A tryptophan on a helix near the C-terminus is the landmark of this site on the hydrogenase expression/formation protein. The rest of the site mixes small nonpolar patches with charged, mostly acidic, side chains. The binder is a 76-residue helical minibinder. All structures here are predicted, and every effect on binding is computed from those models rather than measured.

Target: MSKAIKRLTNDLGYPLLDAASYDDFASAKGERVVFLTGDPVKNLETDDVAAILPELVQAFQYRFKPAVVDRAIEQSLRERYDVWPTPSLLFLRDGALIGAVPKVREWPDYLSEIKSILDRPQPATAQ

Starting binder, the first baseline: VSREDVERAIRALEDVVERYGEHIMRHARHLRDAVRYSSSVEDVREAHRLLVERVILHGRVILVHVEHIARLIAQL

Co-folded model of the target and the binder:
């Protein structure tokens, strides 16, 4: 993991989700954001998103709980949610995907896109 | 709002500024490498566009912290 991603998991206490822990985190009640990092060596944008994610959590007053996805399960989640770009932020509510923010956005676009995602009605099937 | 709250917000700004420098230097090195080693002018233009976008992105985050500190000071 890059230094920026290690700061999320080691210093900020974000869970690093693997095959054993992902479903419990993702299915919990409330809003979650899971970070699909991609390869930080090959992808210059990964560390930019890693730096911005805590600022987004703070900007939305901790409404959604963040986690980092282990690279070992990343491909299976990309397939499950049909979200292919990395880095990507996947927003979940009560176990269901409610939206995604792929790649790096400008700051105002992060705010407007995430607000739009969070304002979506409850998905019909998160039971 | 306490003076300790303001001090904590200042420390958060200091952390963000340090990370800004790290990110901008990484993008600047990427641009330099494109200038030195790529035969494609388009690679140079893209690397420069990314640098500009990241200066703006992380710079706006710095401004968020500066404005937050101003609001806390107004409430002392």
């Amino acid at each position: 993991m890059s230094k920026a991603i290690k700061r999320l998991t080691n210093d900020l206490g974000y869970p690093l989700l693997d095959a054993a822990s992902y479903d419990d985190f993702a299915s919990a009640k409330g809003e979650r954001v899971v970070f699909l990092t991609g390869d930080p060596v090959k992808n210059l944008e990964t560390d930019d998103v890693a730096a911005i994610l805590p600022e987004l959590v703070q900007a939305f007053q901790y409404r959604f709980k963040p986690a980092v996805v282990d690279r070992a399960i990343e491909q299976s989640l990309r397939e499950r949610y049909d979200v292919w770009p990395t880095p990507s932020l996947l927003f979940l509510r009560d176990g269901a995907l409610i939206g995604a923010v792929p790649k790096v956005r400008e700051w105002p676009d992060y705010l407007s896109e995430i607000k739009s995602i969070l304002d979506r009605p409850q998905p019909a099937t998160a039971q | 709002v306490s003076r300790e709250d303001v001090e904590r917000a200042i420390r958060a700004l200091e952390d963000v500024v340090e990370r800004y420098g790290e990110h901008i230097m990484r993008h600047a090195r990427h641009l330099r490498d494109a200038v030195r080693y790529s035969s494609s002018v388009e690679d140079v233009r893209e690397a420069h566009r990314l640098l500009v976008e990241r200066v703006i992105l992380h710079g706006r985050v710095i401004l968020v912290h500066v404005e937050h500190i101003a609001r806390l000071i107004a409430q002392l």

## Variant 1: R19E and L57F

With R19E and L57F together, predicted binding is greatly reduced. In the baseline, R19 on binder helix 1 forms a salt bridge with target E55 while lying against the like-charged target R7. L57 on helix 2 rests on target I52 and W107. The variant cannot be placed reliably, and neither edit can be blamed alone.

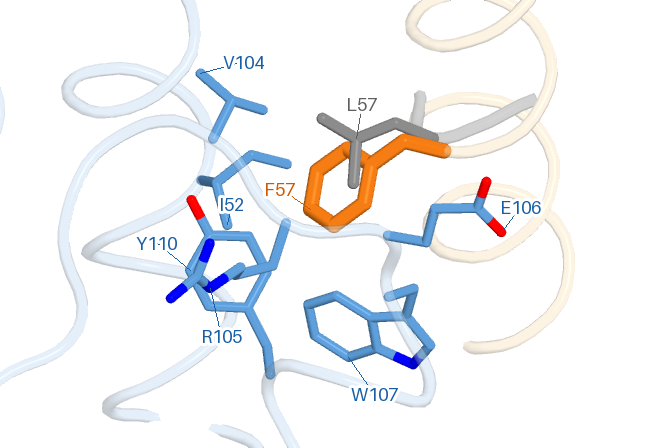
L57F laid onto the baseline pose, with the old side chain gray, the new one orange and target residues, including I52 and W107, blue. Here and below, any dashes link polar atoms that lie close in one sampled model; the text counts only contacts that most of the models share.

## Variant 2: R26L

R26L is predicted to bind far worse. R26 only grazes target L44 and D47, yet leucine leaves no dependable model of the complex. Positive charge near this acidic stretch may matter, though such light contacts do not explain so large a loss.

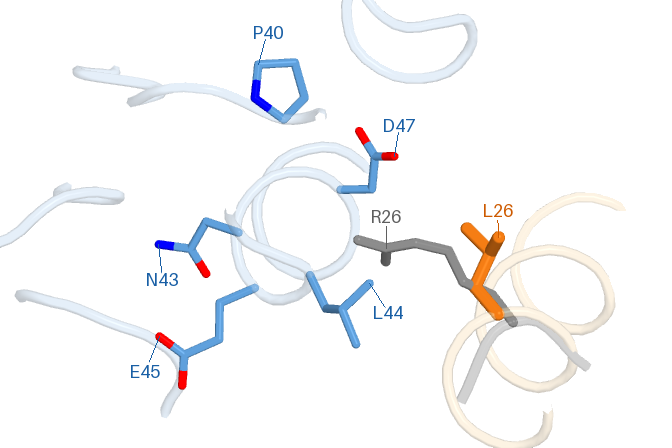
R26L with target P40, L44 and D47.

## Variant 3: R19L

R19L sharply reduces predicted binding. Leucine removes the charge repulsion with target R7 but cannot bridge to target E55, and the docking becomes uncertain. A nonpolar side chain may be poorly suited to a spot between two charges.

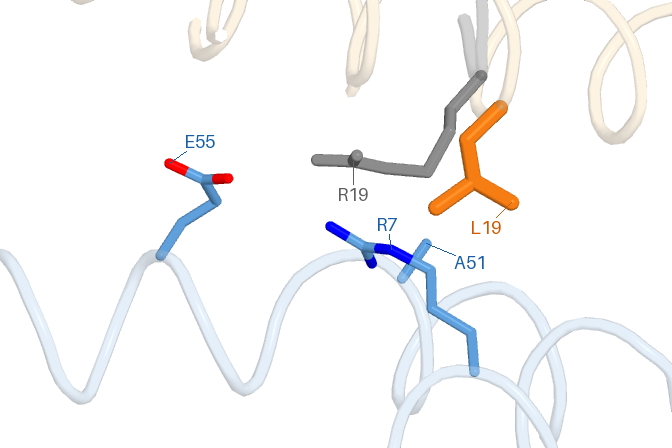
R19L with target R7, A51 and E55.

## Variant 4: R54M and V61E

The pair R54M and V61E is predicted to bind much worse. R54 had salt bridges to target E45 and D48, while V61 lay against target E55 and W107. Methionine cannot keep those bridges, and glutamate would bring one acid beside another. Either could account for the lack of a convincing complex.

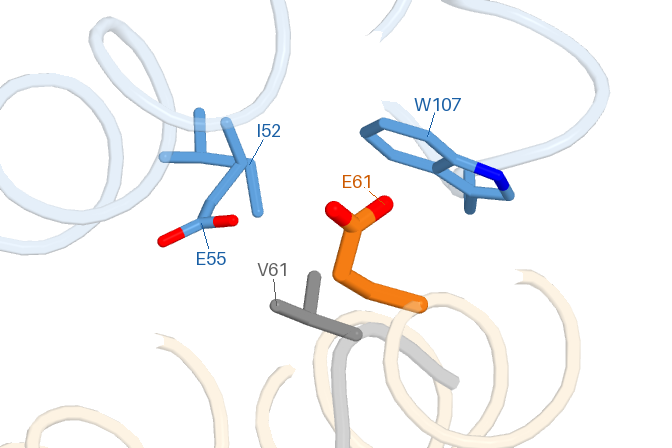
V61E with target I52, E55 and W107.

## Variant 5: R26L and D33E

Combining R26L with D33E greatly reduces predicted binding. D33 has no lasting contact with the target, and lengthening it does not restore the reliable docking lost with R26L alone.

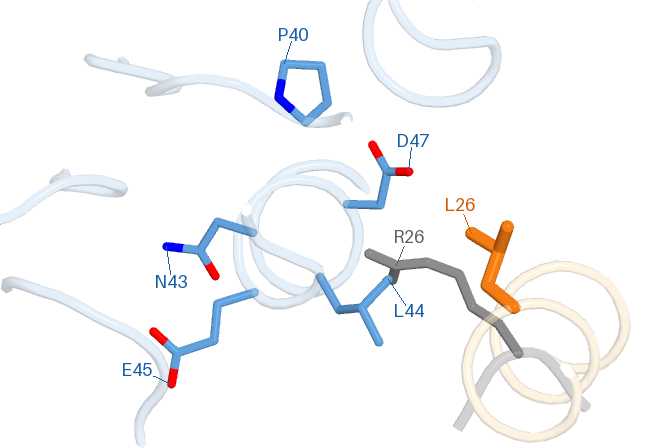
R26L with target L44, E45 and D47.

## Variant 6: H58N

Predicted binding falls steeply with H58N. The histidine hydrogen-bonds to target D48 and leans on target I52. The variant's placement is too uncertain to inspect, but asparagine may lack the reach and shape to do both jobs.

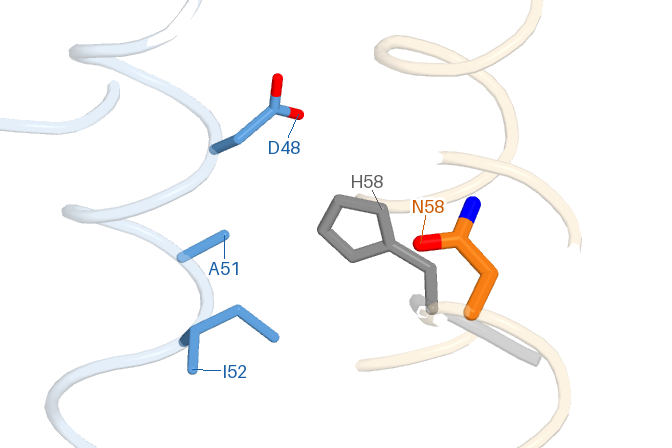
H58N laid onto the baseline pose, with target D48, A51 and I52.

## Variant 7: V61H

V61H is predicted to bind far worse. Valine fits against target E55 and W107, whereas histidine yields no trustworthy arrangement. As with the variant containing V61E, the result suggests that this position prefers a compact, nonpolar side chain.

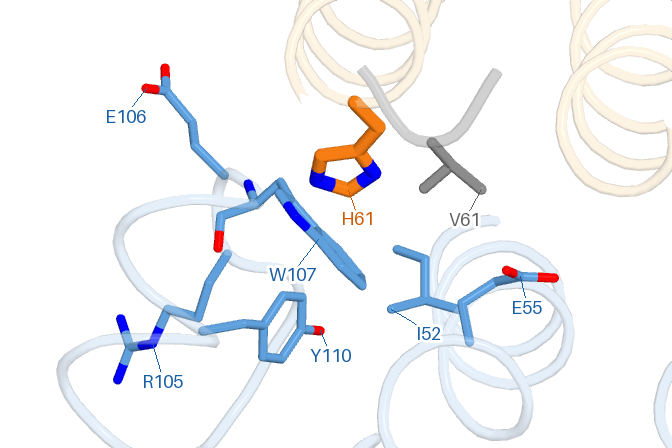
V61H with target I52, E55 and W107.

## Variant 8: E22K

E22K brings a large reduction in predicted binding. E22 has no consistent partner in the baseline, so contacts do not explain why the docking becomes unreliable. One possibility is that lysine is repelled by the nearby target K3 and R7.

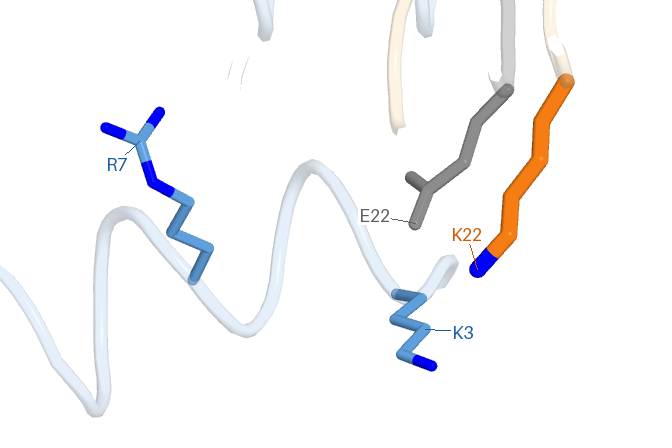
E22K with target K3 and R7.

## Variant 9: H23I

H23I greatly improves predicted binding and is carried forward. H23 pressed against target D47 and A51, while isoleucine only brushes these and D48. Binder Y20 now meets target A51 and hydrogen-bonds to its backbone, and binder H58 shifts its packing from target I52 to D48. Removing the ring may let its neighbors settle more favorably.

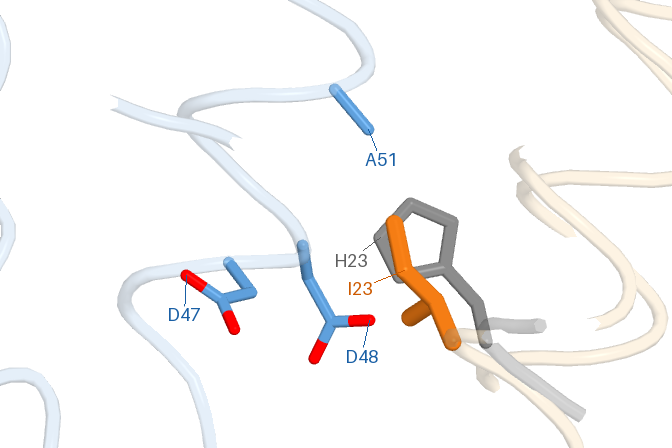
H23I with target D47, D48 and A51.

## Variant 10: L57Y and H58K

L57Y with H58K is predicted to bind far worse than the new baseline. L57 sat among target I52, W107 and Y110, and H58 hydrogen-bonded to target D48. Tyrosine may crowd that pocket, and flexible lysine may be a poor substitute for the ring. No credible complex emerges, and the two effects cannot be separated.

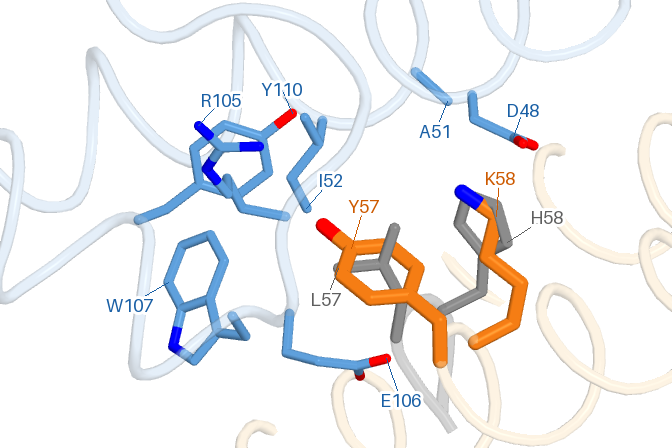
L57Y and H58K with target D48, I52, W107 and Y110.

## Variant 11: V16Y

V16Y leaves predicted binding essentially unchanged and is not kept. Valine scarcely reaches target E55, while tyrosine lies against both E55 and A51. However, binder Y20 loses its hold on target A51, and binder D15 its salt bridge to target R7, so gains and losses appear to cancel.

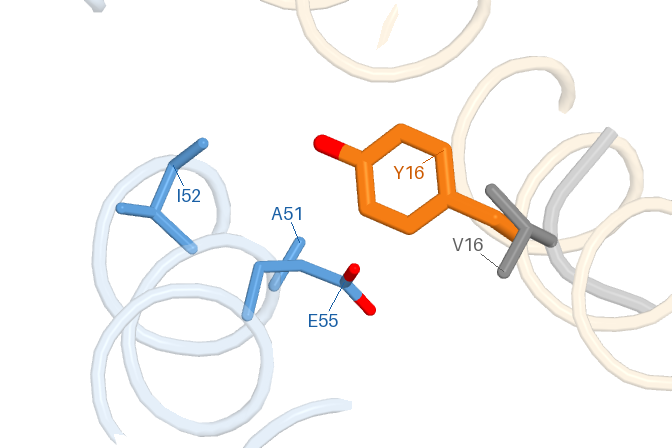
V16Y with target A51, I52 and E55.

## Variant 12: V64A

V64A reduces predicted binding, so the baseline stands. Valine touches target W107, but alanine makes no sustained contact, probably because it is too short to help cover the indole ring.

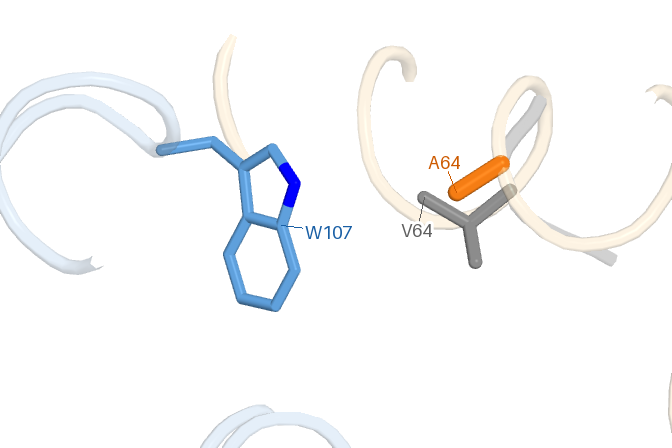
V64A with target W107.

## Variant 13: Y20F

Y20F is predicted to bind better and joins the baseline. Removing the hydroxyl gives up the hydrogen bond to the backbone of target A51, but the ring now contacts both A51 and I52. Binder H58 also regains target I52, and binder R26 settles against target D47. Nonpolar fit seems to be worth more here than the hydrogen bond.

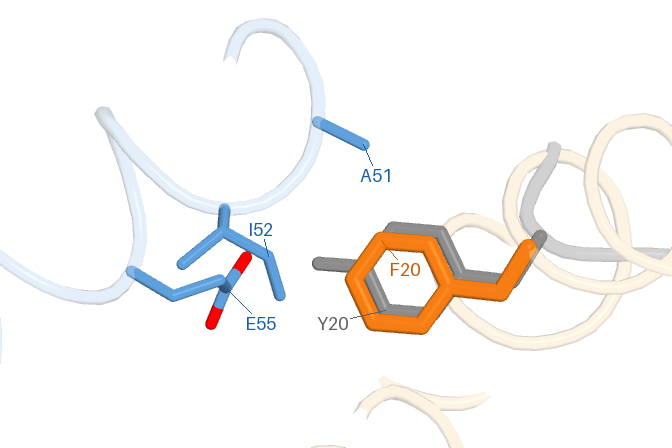
Y20F with target A51, I52 and E55.

## Variant 14: I56R

Predicted binding is about the same with I56R, which is not retained. Arginine turns a glancing contact with target E106 into a salt bridge, while binder L57 loses touch with that residue. The new charge pair may only just repay the cost of shedding water.

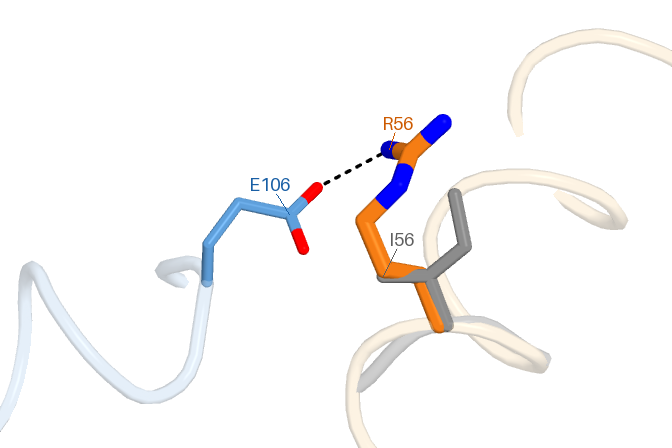
I56R with target E106.

## Variant 15: R19E

R19E alone makes no real difference to predicted binding, and arginine stays. Glutamate replaces repulsion from target R7 with a salt bridge, but binder D15 loses its own bridge to R7, so one pairing replaces another. In this baseline R19 no longer bridges to target E55, so the result cannot establish which edit harmed variant 1.

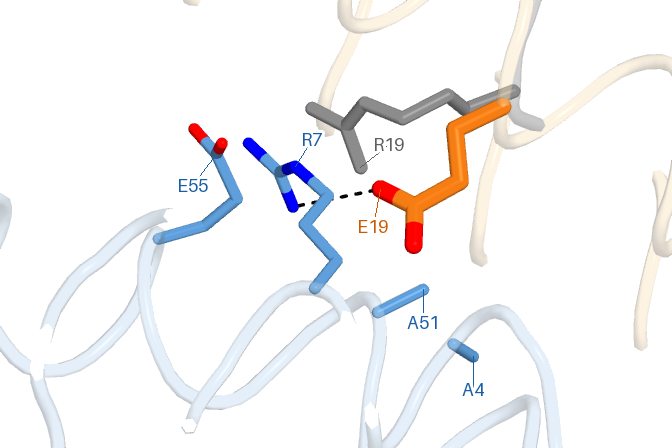
R19E with target R7, A51 and E55.

## Variant 16: L57I

L57I is predicted to bind worse and is dropped. Leucine reaches target I52, E106, W107 and Y110, whereas isoleucine meets only V104 and E106. The two are the same size, but branching nearer the backbone appears to keep the side chain from the aromatic pocket.

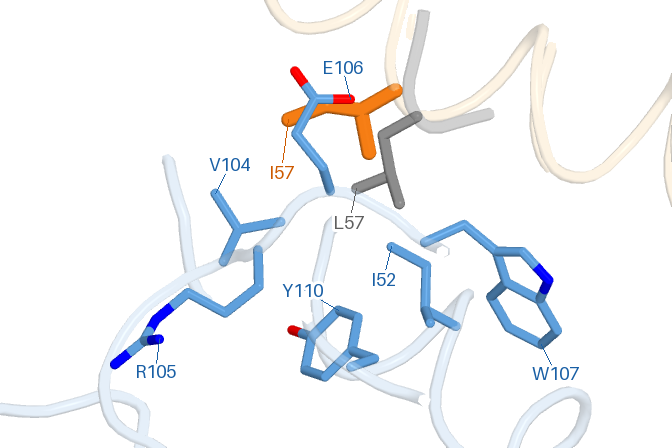
L57I with target I52, V104, E106, W107 and Y110.

## Variant 17: E53R and R54K

Together, E53R and R54K improve predicted binding, and both are kept. E53 placed a negative charge near target E106; arginine removes that mismatch while making little contact. K54 keeps the salt bridge to target E45 and still lies against D48, though it no longer bridges to it. Binder L50 gains contact with target L44 and E45. Relief of repulsion is a plausible cause, but neither edit is tested alone.

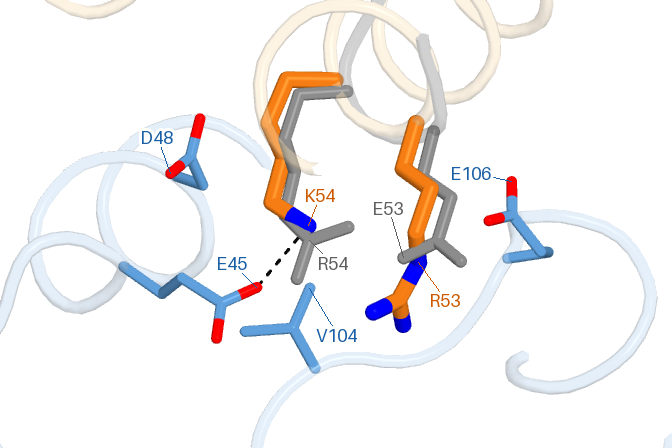
E53R and R54K with target E45, D48, V104 and E106.

## Variant 18: L50Q and K54S

With L50Q and K54S, predicted binding holds about level, and neither is adopted. Glutamine keeps contact with target E45 but loses L44. Serine trades the salt bridge to target E45 for a hydrogen bond to D48, and binder H27 regains target L44. At least in this pairing, position 54 can do without a positive charge.

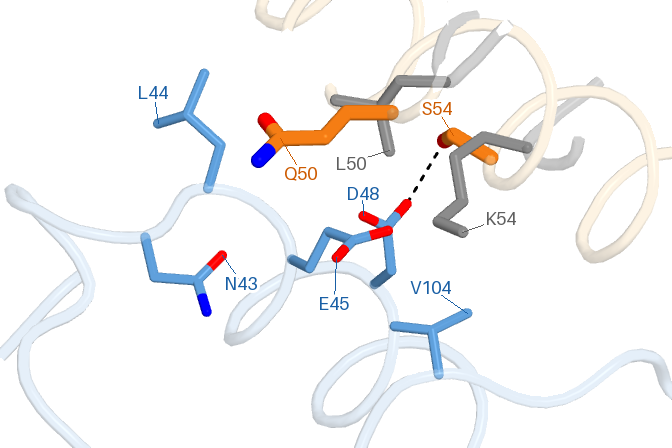
L50Q and K54S with target L44, E45 and D48.

## The resulting design

The best design overall is variant 17, which carries Y20F, H23I, E53R and R54K. It is predicted to bind far better than the start, and its interface is modelled with confidence.

Final binder: VSREDVERAIRALEDVVERFGEIIMRHARHLRDAVRYSSSVEDVREAHRLLVRKVILHGRVILVHVEHIARLIAQL

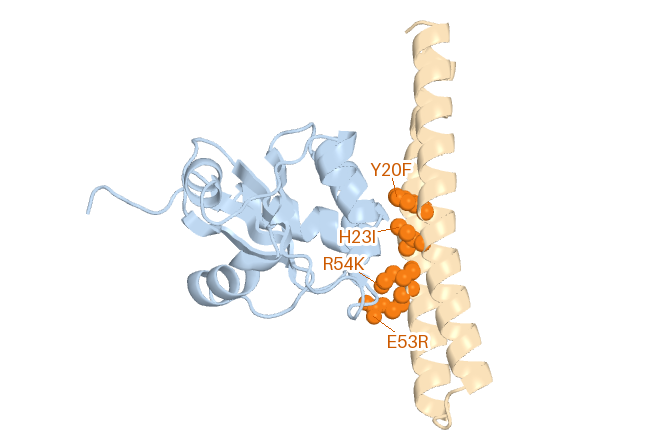
The final complex, with the target pale blue, the binder pale orange and side chains that differ from the start as orange spheres.

## What this target wants

The predictions favor close nonpolar cover around target W107 and I52. On binder helix 2, that means leucine at 57 and valines at 61 and 64, with R60 lying across target W107 and P108. On helix 1, phenylalanine at 20 and isoleucine at 23 suit the surface around target A51.

The polar surroundings call for complementary partners. In the final model, binder H27 and H58 hydrogen-bond to target D48, and binder H65 to target E55. Binder R26 and K54 pair with target D47 and E45, while binder D15 and E22 pair with target R7 and K3. The R53 and K54 combination is favored over the original pair.

The predictions argue against isoleucine at 57, a larger polar residue at 61, a shorter one at 64, replacing H58, leucine at 19 or 26, and lysine at 22. Aromatics at 57 are also suspect, although they appear only alongside other edits. New contacts at 16, 19 and 56 displace existing ones and bring no predicted gain, so an added contact is best judged by what happens to its neighbors.